# Minibinder design against a DUF2203 family protein from Actinomycetota

Target sequence: MRDPSADPRLYRVRHFTPAEANAELEHVRPLVERLVEHRRAHVAALARQEELEGRIRGNGGGIPPAVLAEATAAVEREARSLARTVDEIAEHGAEVKDLDEGLIDFPALHRGETVLLCWRLGEDEIRYWHRVADGFAGRRPVEELDDSASK

Starting binder sequence: DRDERRLRRFLRLFRLLFEDFIREQRRRGRSSAEIRRKALRFFVVMYRAAKREFPDSDIPPREILREMLRIFREFLRR

Structure prediction before any mutation:
């Protein structure tokens, strides 16, 4: 029989208070800014690669093979930069939820249940949380968070 | 352990990127055959990125490939 208290995911998840998460946010915010920049660059690199392939398939003339190879390398570089930045954000305890809007979550406790403190790039601090199933649309103010349940 | 966590995060990233890519191709009205060709290229580029990000990992390259193929097939069902 599986003991829920022995679930590795439960133990290994660091939980944050709003104050702790906001302290991490000082370091995480510039990483999320870079994440969104790399996401935009990745989208642009894909669009460039698609444009070049369309020209080659339509006419084929005038585009050296190295130009498509360079565009493909740019897609790969931006994918690697995204992967590294996601890992850096995770080292601070946050999980990336949306690459375009720069949405991240920190695990927290509400009445003994794991919930998610929620921050989107452009917000000045973490002020909201939501249940795992509710997502961004179900955000509630941190004033409603009860992280004192385990006294 | 750490390598397993990094791989899970990479696979989540791949899933996010691939889902958005496929959704955009469908929104543009690309044929199924064209989507499959573009999806395969996207997959190959992402797999090369994974191999370069986990060069000294204890995780075998076949395991990385297997997990990425599971995601790939999920989004390209007929």
């Amino acid at each position: 029989m599986r003991d829920p208290s022995a679930d590795p995911r439960l133990y290994r998840v660091r939980h944050f208070t709003p104050a702790e998460a906001n302290a991490e946010l000082e370091h995480v915010r510039p990483l999320v800014e870079r994440l969104v920049e790399h996401r935009r660059a990745h989208v642009a690199a894909l669009a460039r690669q698609e444009e070049l392939e369309g020209r080659i398939r339509g006419n084929g003339g005038g585009i050296p093979p190295a130009v498509l190879a360079e565009a493909t390398a740019a897609v790969e570089r931006e994918a690697r930069s995204l992967a590294r930045t996601v890992d850096e954000i995770a080292e601070h305890g946050a999980e990336v939820k949306d690459l375009d809007e720069g949405l991240i979550d920190f695990p927290a406790l509400h009445r003994g249940e794991t919930v998610l403190l929620c921050w989107r790039l452009g917000e000045d601090e973490i002020r909201y949380w939501h249940r795992v199933a509710d997502g961004f649309a179900g955000r509630r103010p941190v004033e409603e968070l009860d992280d004192s349940a385990s006294k | 352990d750490r390598d397993e966590r990094r791989l899970r995060r990479f696979l989540r990233l791949f899933r996010l990127l691939f889902e958005d890519f496929i959704r955009e191709q469908r929104r543009r009205g690309r044929s199924s055959a064209e989507i499959r060709r573009k999806a395969l290229r996207f997959f190959v580029v992402m797999y090369r990125a994974a191999k370069r990000e986990f060069p000294d990992s204890d995780i075998p390259p076949r395991e990385i490939l297997r997990e990425m193929l599971r995601i790939f097939r999920e989004f390209l069902r007929r």

Every structure and outcome here came from computational prediction, and no binding was measured.

## Contacts along the binder's two helices

Round 1 combined p.Arg6Thr, p.Phe21Ile and p.Gln25Glu, and the binder's predicted hold on the target was far weaker. In the parent, Arg6 formed a salt bridge with target Asp87, Phe21 lay against target Leu46, and Gln25 grazed target Glu50. Losing a charge pair and placing an acid near Glu50 may both have hurt, but the variant could not be placed reliably.

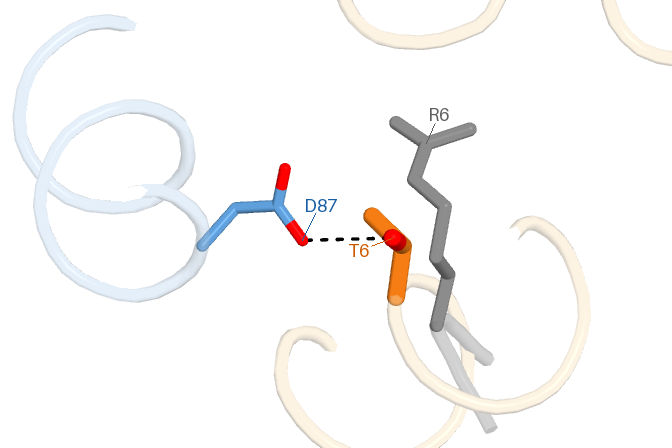
The p.Arg6Thr site with target Asp87; in close-ups the old side chain is gray, the new one orange and target residues blue. In every panel, a dashed line is a polar contact in that particular model; the text counts only contacts that most of the models share.

For round 2's p.Leu13Phe, p.Ala49Gly and p.Arg52Tyr, the computed verdict was strongly unfavorable. Leu13 had nestled against target Leu82, Ala83 and Leu99, Ala49 had touched target Arg80, and Arg52 had paired with target Glu76. No dependable complex emerged, leaving crowding by phenylalanine, helix loosening by glycine and the lost charge all possible causes.

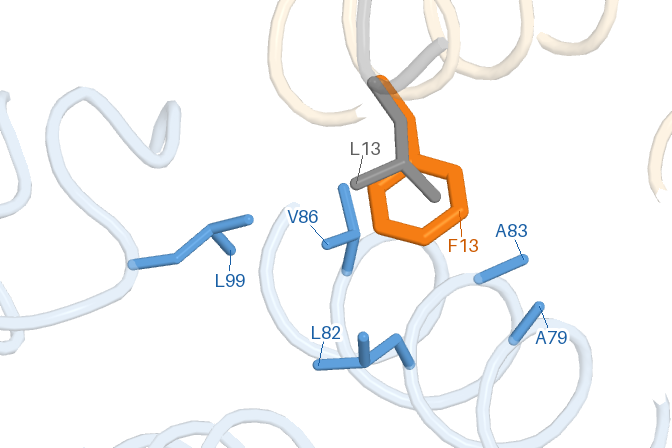
The p.Leu13Phe site with target Leu82, Ala83 and Leu99.

Round 3 introduced p.Arg6Asp, p.Phe10Ile and p.Arg41Lys, and predicted binding declined steeply. The aspartate replaced target Asp87's partner with a like charge. Phe10 had covered target Ala83, while Arg41 had hydrogen-bonded to target Gln49 and paired with target Glu53. The variant's position was too uncertain to reveal new contacts.

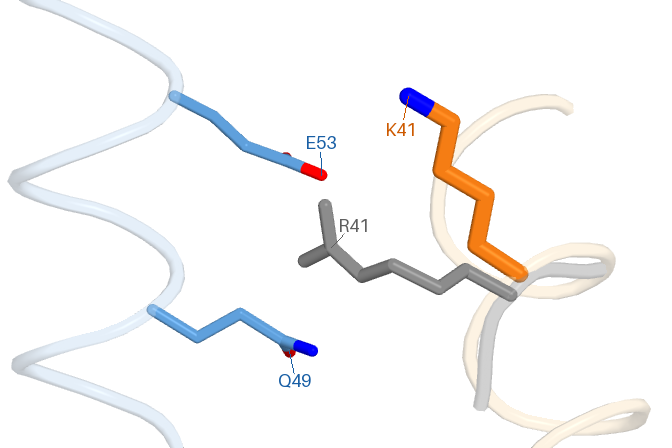
The p.Arg41Lys variant laid onto the parent's pose, with target Gln49 and Glu53.

With p.Arg41Gln alone in round 4, the design was expected to be a far inferior binder. Again no convincing arrangement was found. Glutamine is shorter and neutral, so this parent probably depended on the salt bridge from helix 2 to target Glu53.

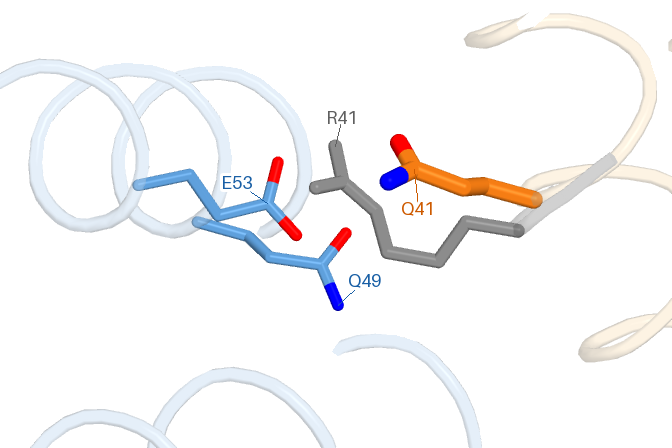
The p.Arg41Gln site with target Gln49 and Glu53.

## Around target His42 and Leu46

In round 5's p.Met46Tyr variant, the modelled hold was far stronger. Methionine, in helix 2, had contacted only target Ala79. Tyrosine kept that contact and also packed against and hydrogen-bonded to target His42, suggesting that a ring with a polar tip suited this partly polar site. Binder Arg2 gained a salt bridge to target Glu91, although binder Phe21 and Phe42 lost packing on target Leu46 and His42, respectively. This variant became the parent.

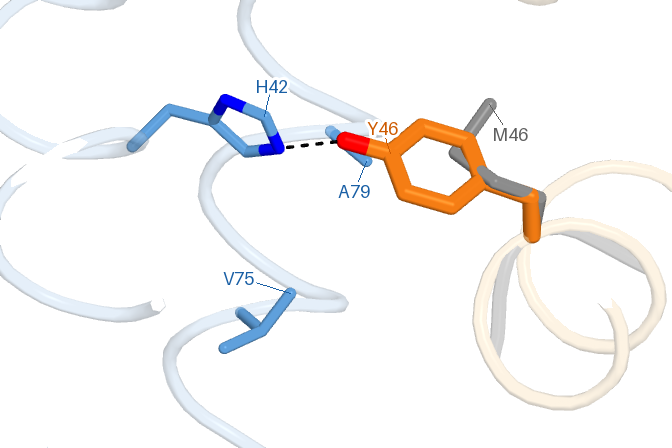
The p.Met46Tyr site with target His42, Val75 and Ala79.

For p.Arg6Asp, p.Leu17Trp and p.Arg41Asp in round 6, the predicted verdict was heavily unfavorable. Leu17 had fitted among target Arg39, His42, Leu82 and Leu99, where tryptophan may have been too large. Both aspartates reversed charges that had paired with target acids, Asp87 and Glu53. Without a trustworthy complex, these explanations remained conjecture.

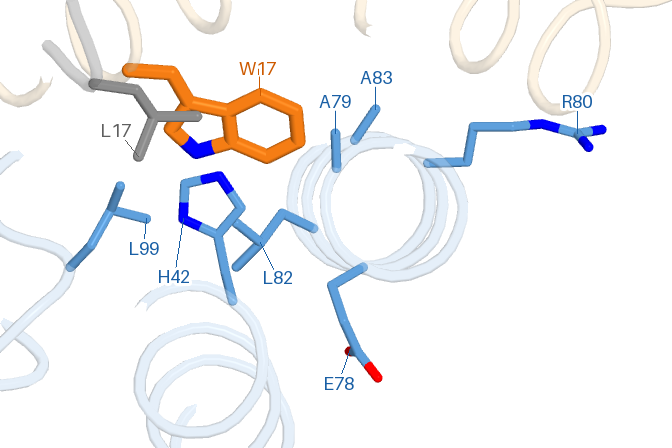
The p.Leu17Trp variant laid onto the parent's pose, with target His42, Leu82 and Leu99.

Round 7 brought p.Phe21Leu, p.Arg30Gly and p.Arg52Glu, and computed binding fell sharply. Phe21's light touch on target Leu46 disappeared, as did the salt bridge from loop residue Arg30 to target Glu50. Glu52 still lay against target Arg80 but could not replace arginine's pairing with target Glu76. Several helix 1 contacts also lapsed, so no single loss could be blamed.

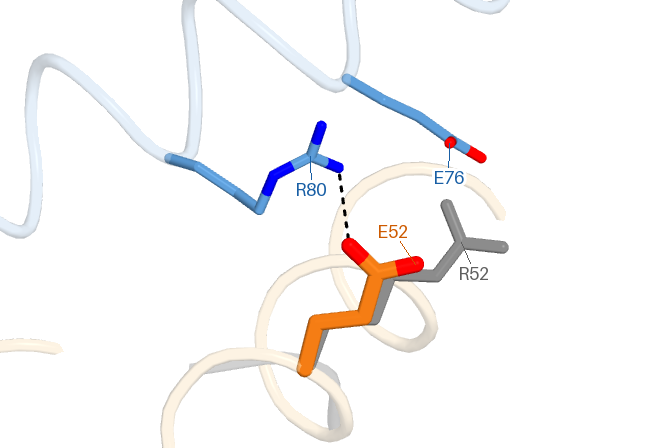
The p.Arg52Glu site with target Glu76 and Arg80.

## Charged side chains and the interface margins

With p.Arg41Gln on the Tyr46 parent in round 8, the design was predicted to be a much poorer binder. Arginine's packing on target Gln49 and Glu53, and its salt bridge to the latter, gave way to a hydrogen bond with Glu53. Binder Arg37 lost its own bridge to that glutamate. A neutral hydrogen bond apparently could not replace this parent's charge pairing.

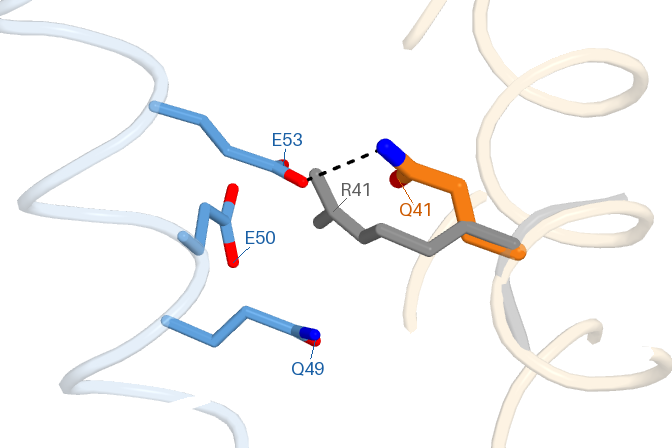
The p.Arg41Gln site with target Gln49, Glu50 and Glu53.

In round 9's variant, carrying p.Arg8Trp, p.Arg48Lys and p.Ala49Asn, the predicted hold was weaker. Arg8 had made no lasting contact, whereas tryptophan gathered target Met1 through Pro4 and hydrogen-bonded to the backbone of target Arg2. Lys48 lost arginine's bridge to target Glu76, and Asn49 exchanged packing on target Arg80 for a hydrogen bond to Glu76's backbone. Contacts with a possibly flexible terminus seemed poor compensation for losses on the target's helix.

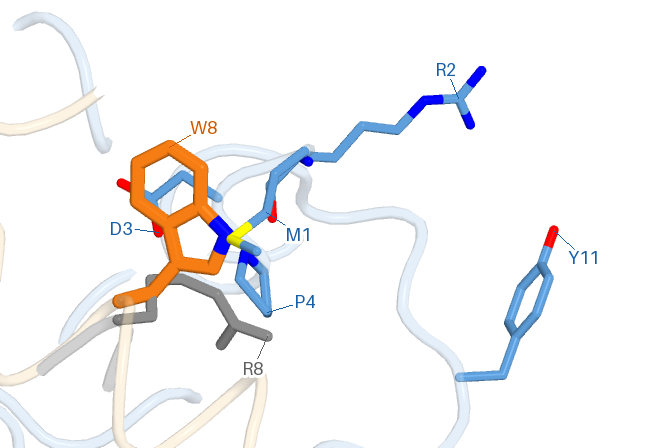
The p.Arg8Trp site with target Met1, Arg2, Asp3 and Pro4.

For p.Phe21His in round 10, the modelled verdict was strongly unfavorable. Phenylalanine had only brushed target Leu46, and histidine brushed both Leu46 and target Glu50. Binder Leu17 lost contact with target Arg39, and binder Arg28 lost its bridge to Glu50. The polar ring may have unsettled its neighbors, since its own contacts hardly explained the drop.

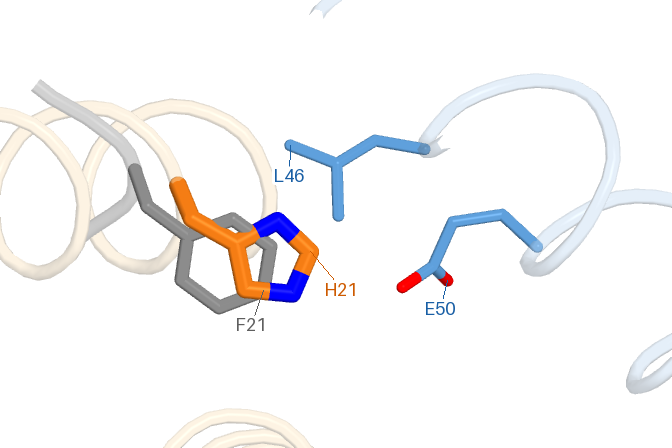
The p.Phe21His site with target Leu46 and Glu50.

Round 11 made the mutation p.Lys38His, and predicted binding declined substantially. Lysine, in helix 2, had formed a salt bridge with target Glu53. Histidine hydrogen-bonded to target Glu50 and Glu53, and binder Phe21 regained its packing on target Leu46. Histidine is mostly uncharged at neutral pH, suggesting that charge mattered more here than added contacts.

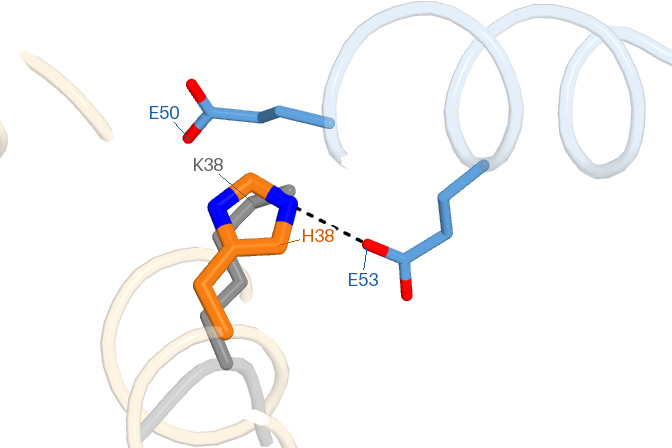
The p.Lys38His site with target Glu50 and Glu53.

With p.Arg9Tyr in round 12, the design was computed to be a far inferior binder. Arg9, in helix 1, had lain across target Val86 and Ala90 while pairing with target Asp87. Tyrosine offered neither that flexibility nor the charge, which might explain why no reliable complex was obtained.

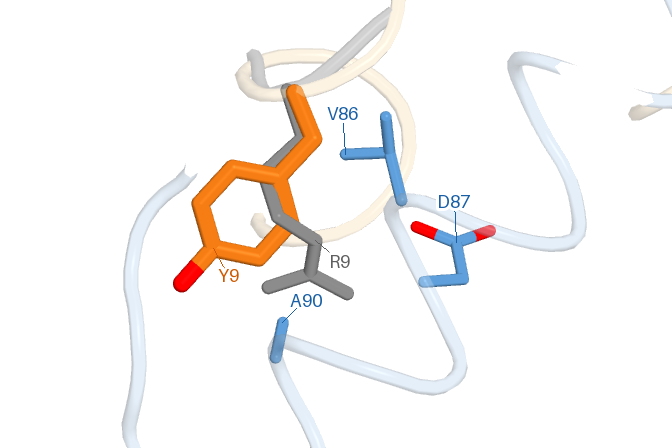
The p.Arg9Tyr variant laid onto the parent's pose, with target Val86, Asp87 and Ala90.

In round 13's p.Lys38Leu variant, the expected hold was much weaker. Leucine merely grazed target Glu53, lysine's former partner. Binder Arg30 also lost its bridge to target Glu50, which gained a hydrogen bond from binder Gln25. As with histidine, the result pointed to a need for positive charge at position 38.

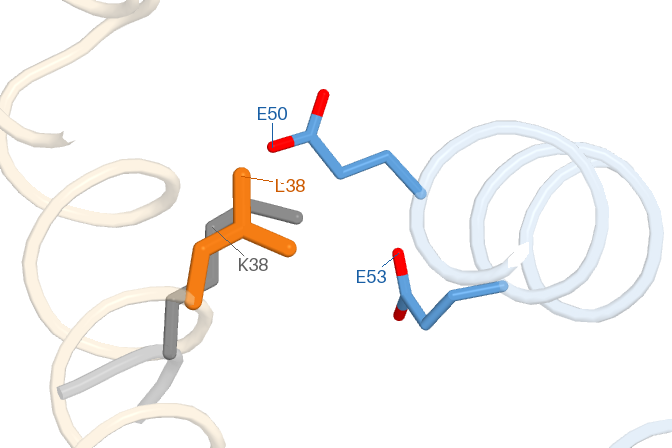
The p.Lys38Leu site with target Glu50 and Glu53.

For p.Arg37Asn in round 14, the predicted verdict was decidedly unfavorable. Arg37 had paired with target Glu53 while lying against the like-charged target Arg57. The shorter asparagine held on to neither, and binder Arg12 and Arg41 lost packing on target Glu95 and Gln49, respectively. Any relief from repulsion seemed outweighed by these losses.

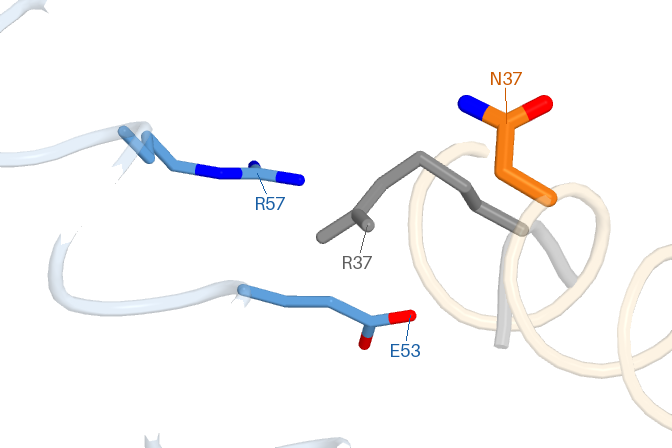
The p.Arg37Asn site with target Glu53 and Arg57.

## The target helix from Glu76 to Arg84

Round 15 changed the binder's own Glu53 through p.Glu53Gln, and modelled binding dropped steeply. The glutamate had bridged to target Arg80 and Arg84, whereas glutamine only skimmed those residues, Ala83 and Asp87. Binder Arg2 and Arg9 also lost contacts with target Glu91 and Val86, respectively, so the cost may have come from a wider shift of the interface.

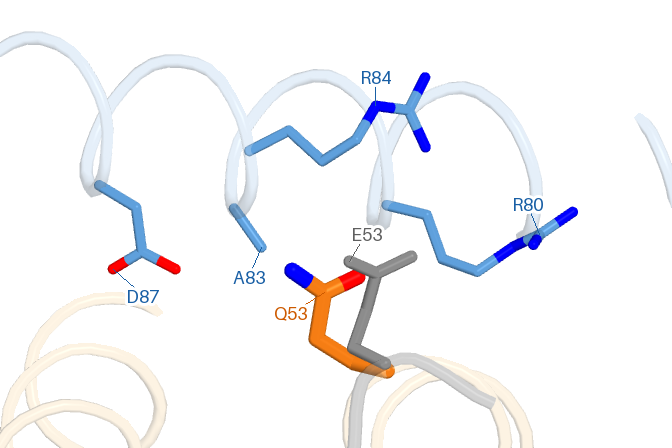
The p.Glu53Gln site with target Arg80, Ala83, Arg84 and Asp87.

With p.Ala49Val in round 16, the design was predicted to be a superior binder. Alanine had reached only target Arg80, but valine packed against target Glu76, Ala79 and Arg80. Its extra methyl groups probably filled spare room along the target helix. The gain came even though binder Arg52 let go of Glu76 and binder Val45 left target Val75. This variant became the parent.

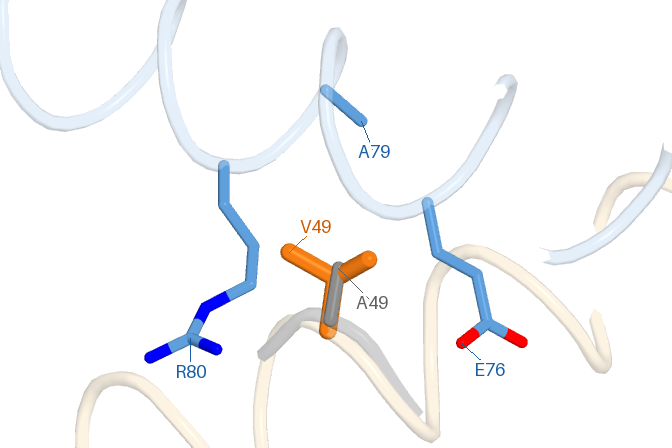
The p.Ala49Val site with target Glu76, Ala79 and Arg80.

In round 17's variant, combining p.Leu16Phe, p.Arg41Gln and p.Val45Ser, the computed hold was stronger. Leu16 had just touched target Lys97, while phenylalanine packed against target Arg39 and Leu99, taking over contacts that binder Leu17 lost. Ser45 kept valine's contact with target Glu76 and added a hydrogen bond.

Gln41 made only faint contact with target Glu53. In this parent, however, Arg41 had packed against target Gln49 and Glu53 without a salt bridge, perhaps making it cheaper to replace than before. The mutations could not be credited separately, and all three passed into the new parent.

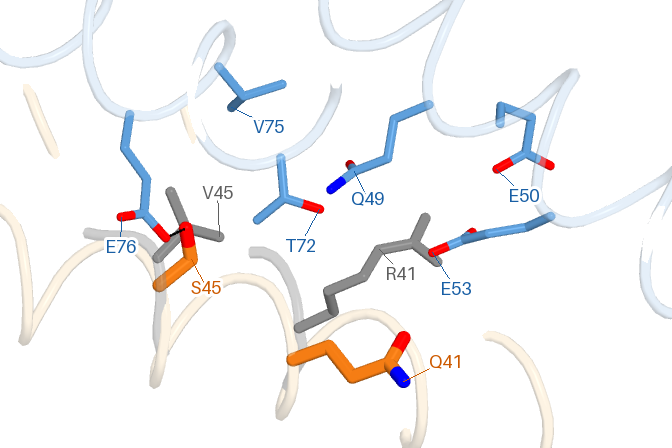
The p.Val45Ser and p.Arg41Gln sites with target Gln49, Glu53 and Glu76.

For p.Glu53Ala in round 18, the predicted verdict was neutral. The binder's glutamate had packed against target Arg80 and Arg84 and paired with Arg84. Alanine instead hydrogen-bonded to Arg84 through its backbone, as did binder Arg52, while binder Phe54 gained packing on target Ala83. These contacts may have offset the loss. The charge thus appeared dispensable in this parent, so charge alone was an uncertain explanation for round 15. The parent was retained.

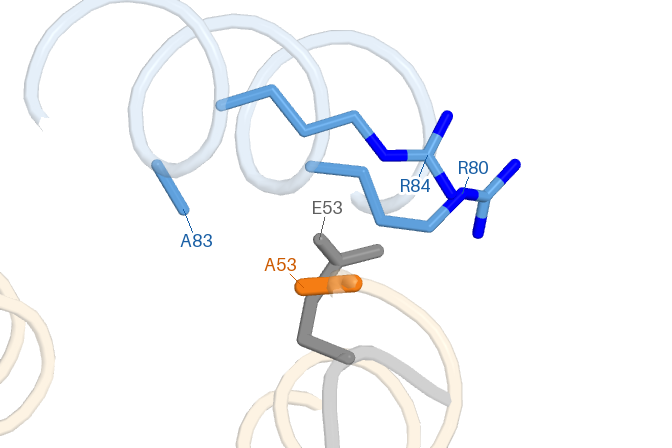
The p.Glu53Ala site with target Arg80, Ala83 and Arg84.

## The interface as a whole

The best design came from round 17 and carried p.Leu16Phe, p.Arg41Gln, p.Val45Ser, p.Met46Tyr and p.Ala49Val. Its interface was modelled with confidence, and its predicted binding was far better than the starting binder's.

Final binder sequence: DRDERRLRRFLRLFRFLFEDFIREQRRRGRSSAEIRRKALQFFVSYYRVAKREFPDSDIPPREILREMLRIFREFLRR

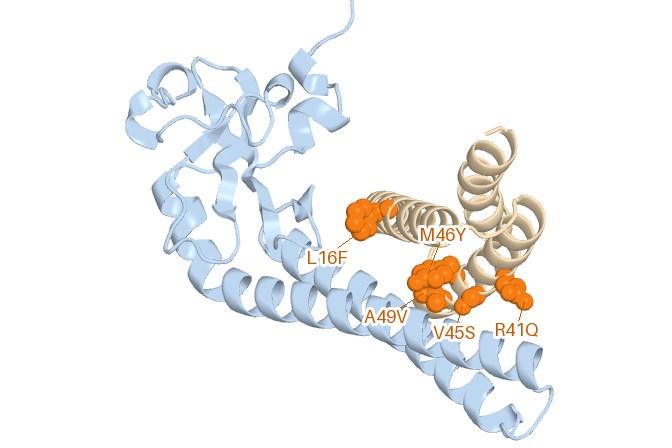
The final complex, with the target pale blue, the binder pale orange and side chains that differ from the start as orange spheres.

The predictions favored a largely hydrophobic center bordered by charge pairs. The clearest gains came from binder Tyr46, spanning target His42 and Ala79, and from a compact valine at 49. Binder Phe10, Leu13, Leu17, Phe21 and Phe42 covered target Leu46, Leu82, Ala83 and Leu99. Phenylalanine at 16 and a small hydrogen-bond donor at 45 were favored only as part of a combination.

At the margins, the predictions favored positive binder side chains facing target acids, especially Arg9 at Asp87 and Lys38 at Glu50 and Glu53. Arg37 was also worth keeping, although its salt bridge was absent from the final model. Binder Arg6, Arg12, Arg30 and Arg48 supplied further pairs that were never tested singly.

The predictions argued against neutralizing binder positions 9, 37 or 38, or placing histidine at 21. Acids facing target acids, and larger rings at 13 or 17, appeared only in unfavorable combinations. Binder positions 41 and 53 called for case-by-case judgment: glutamine at 41 was tolerated only alongside other mutations once the salt bridge there had gone, and 53 accepted alanine in one parent but not glutamine in another.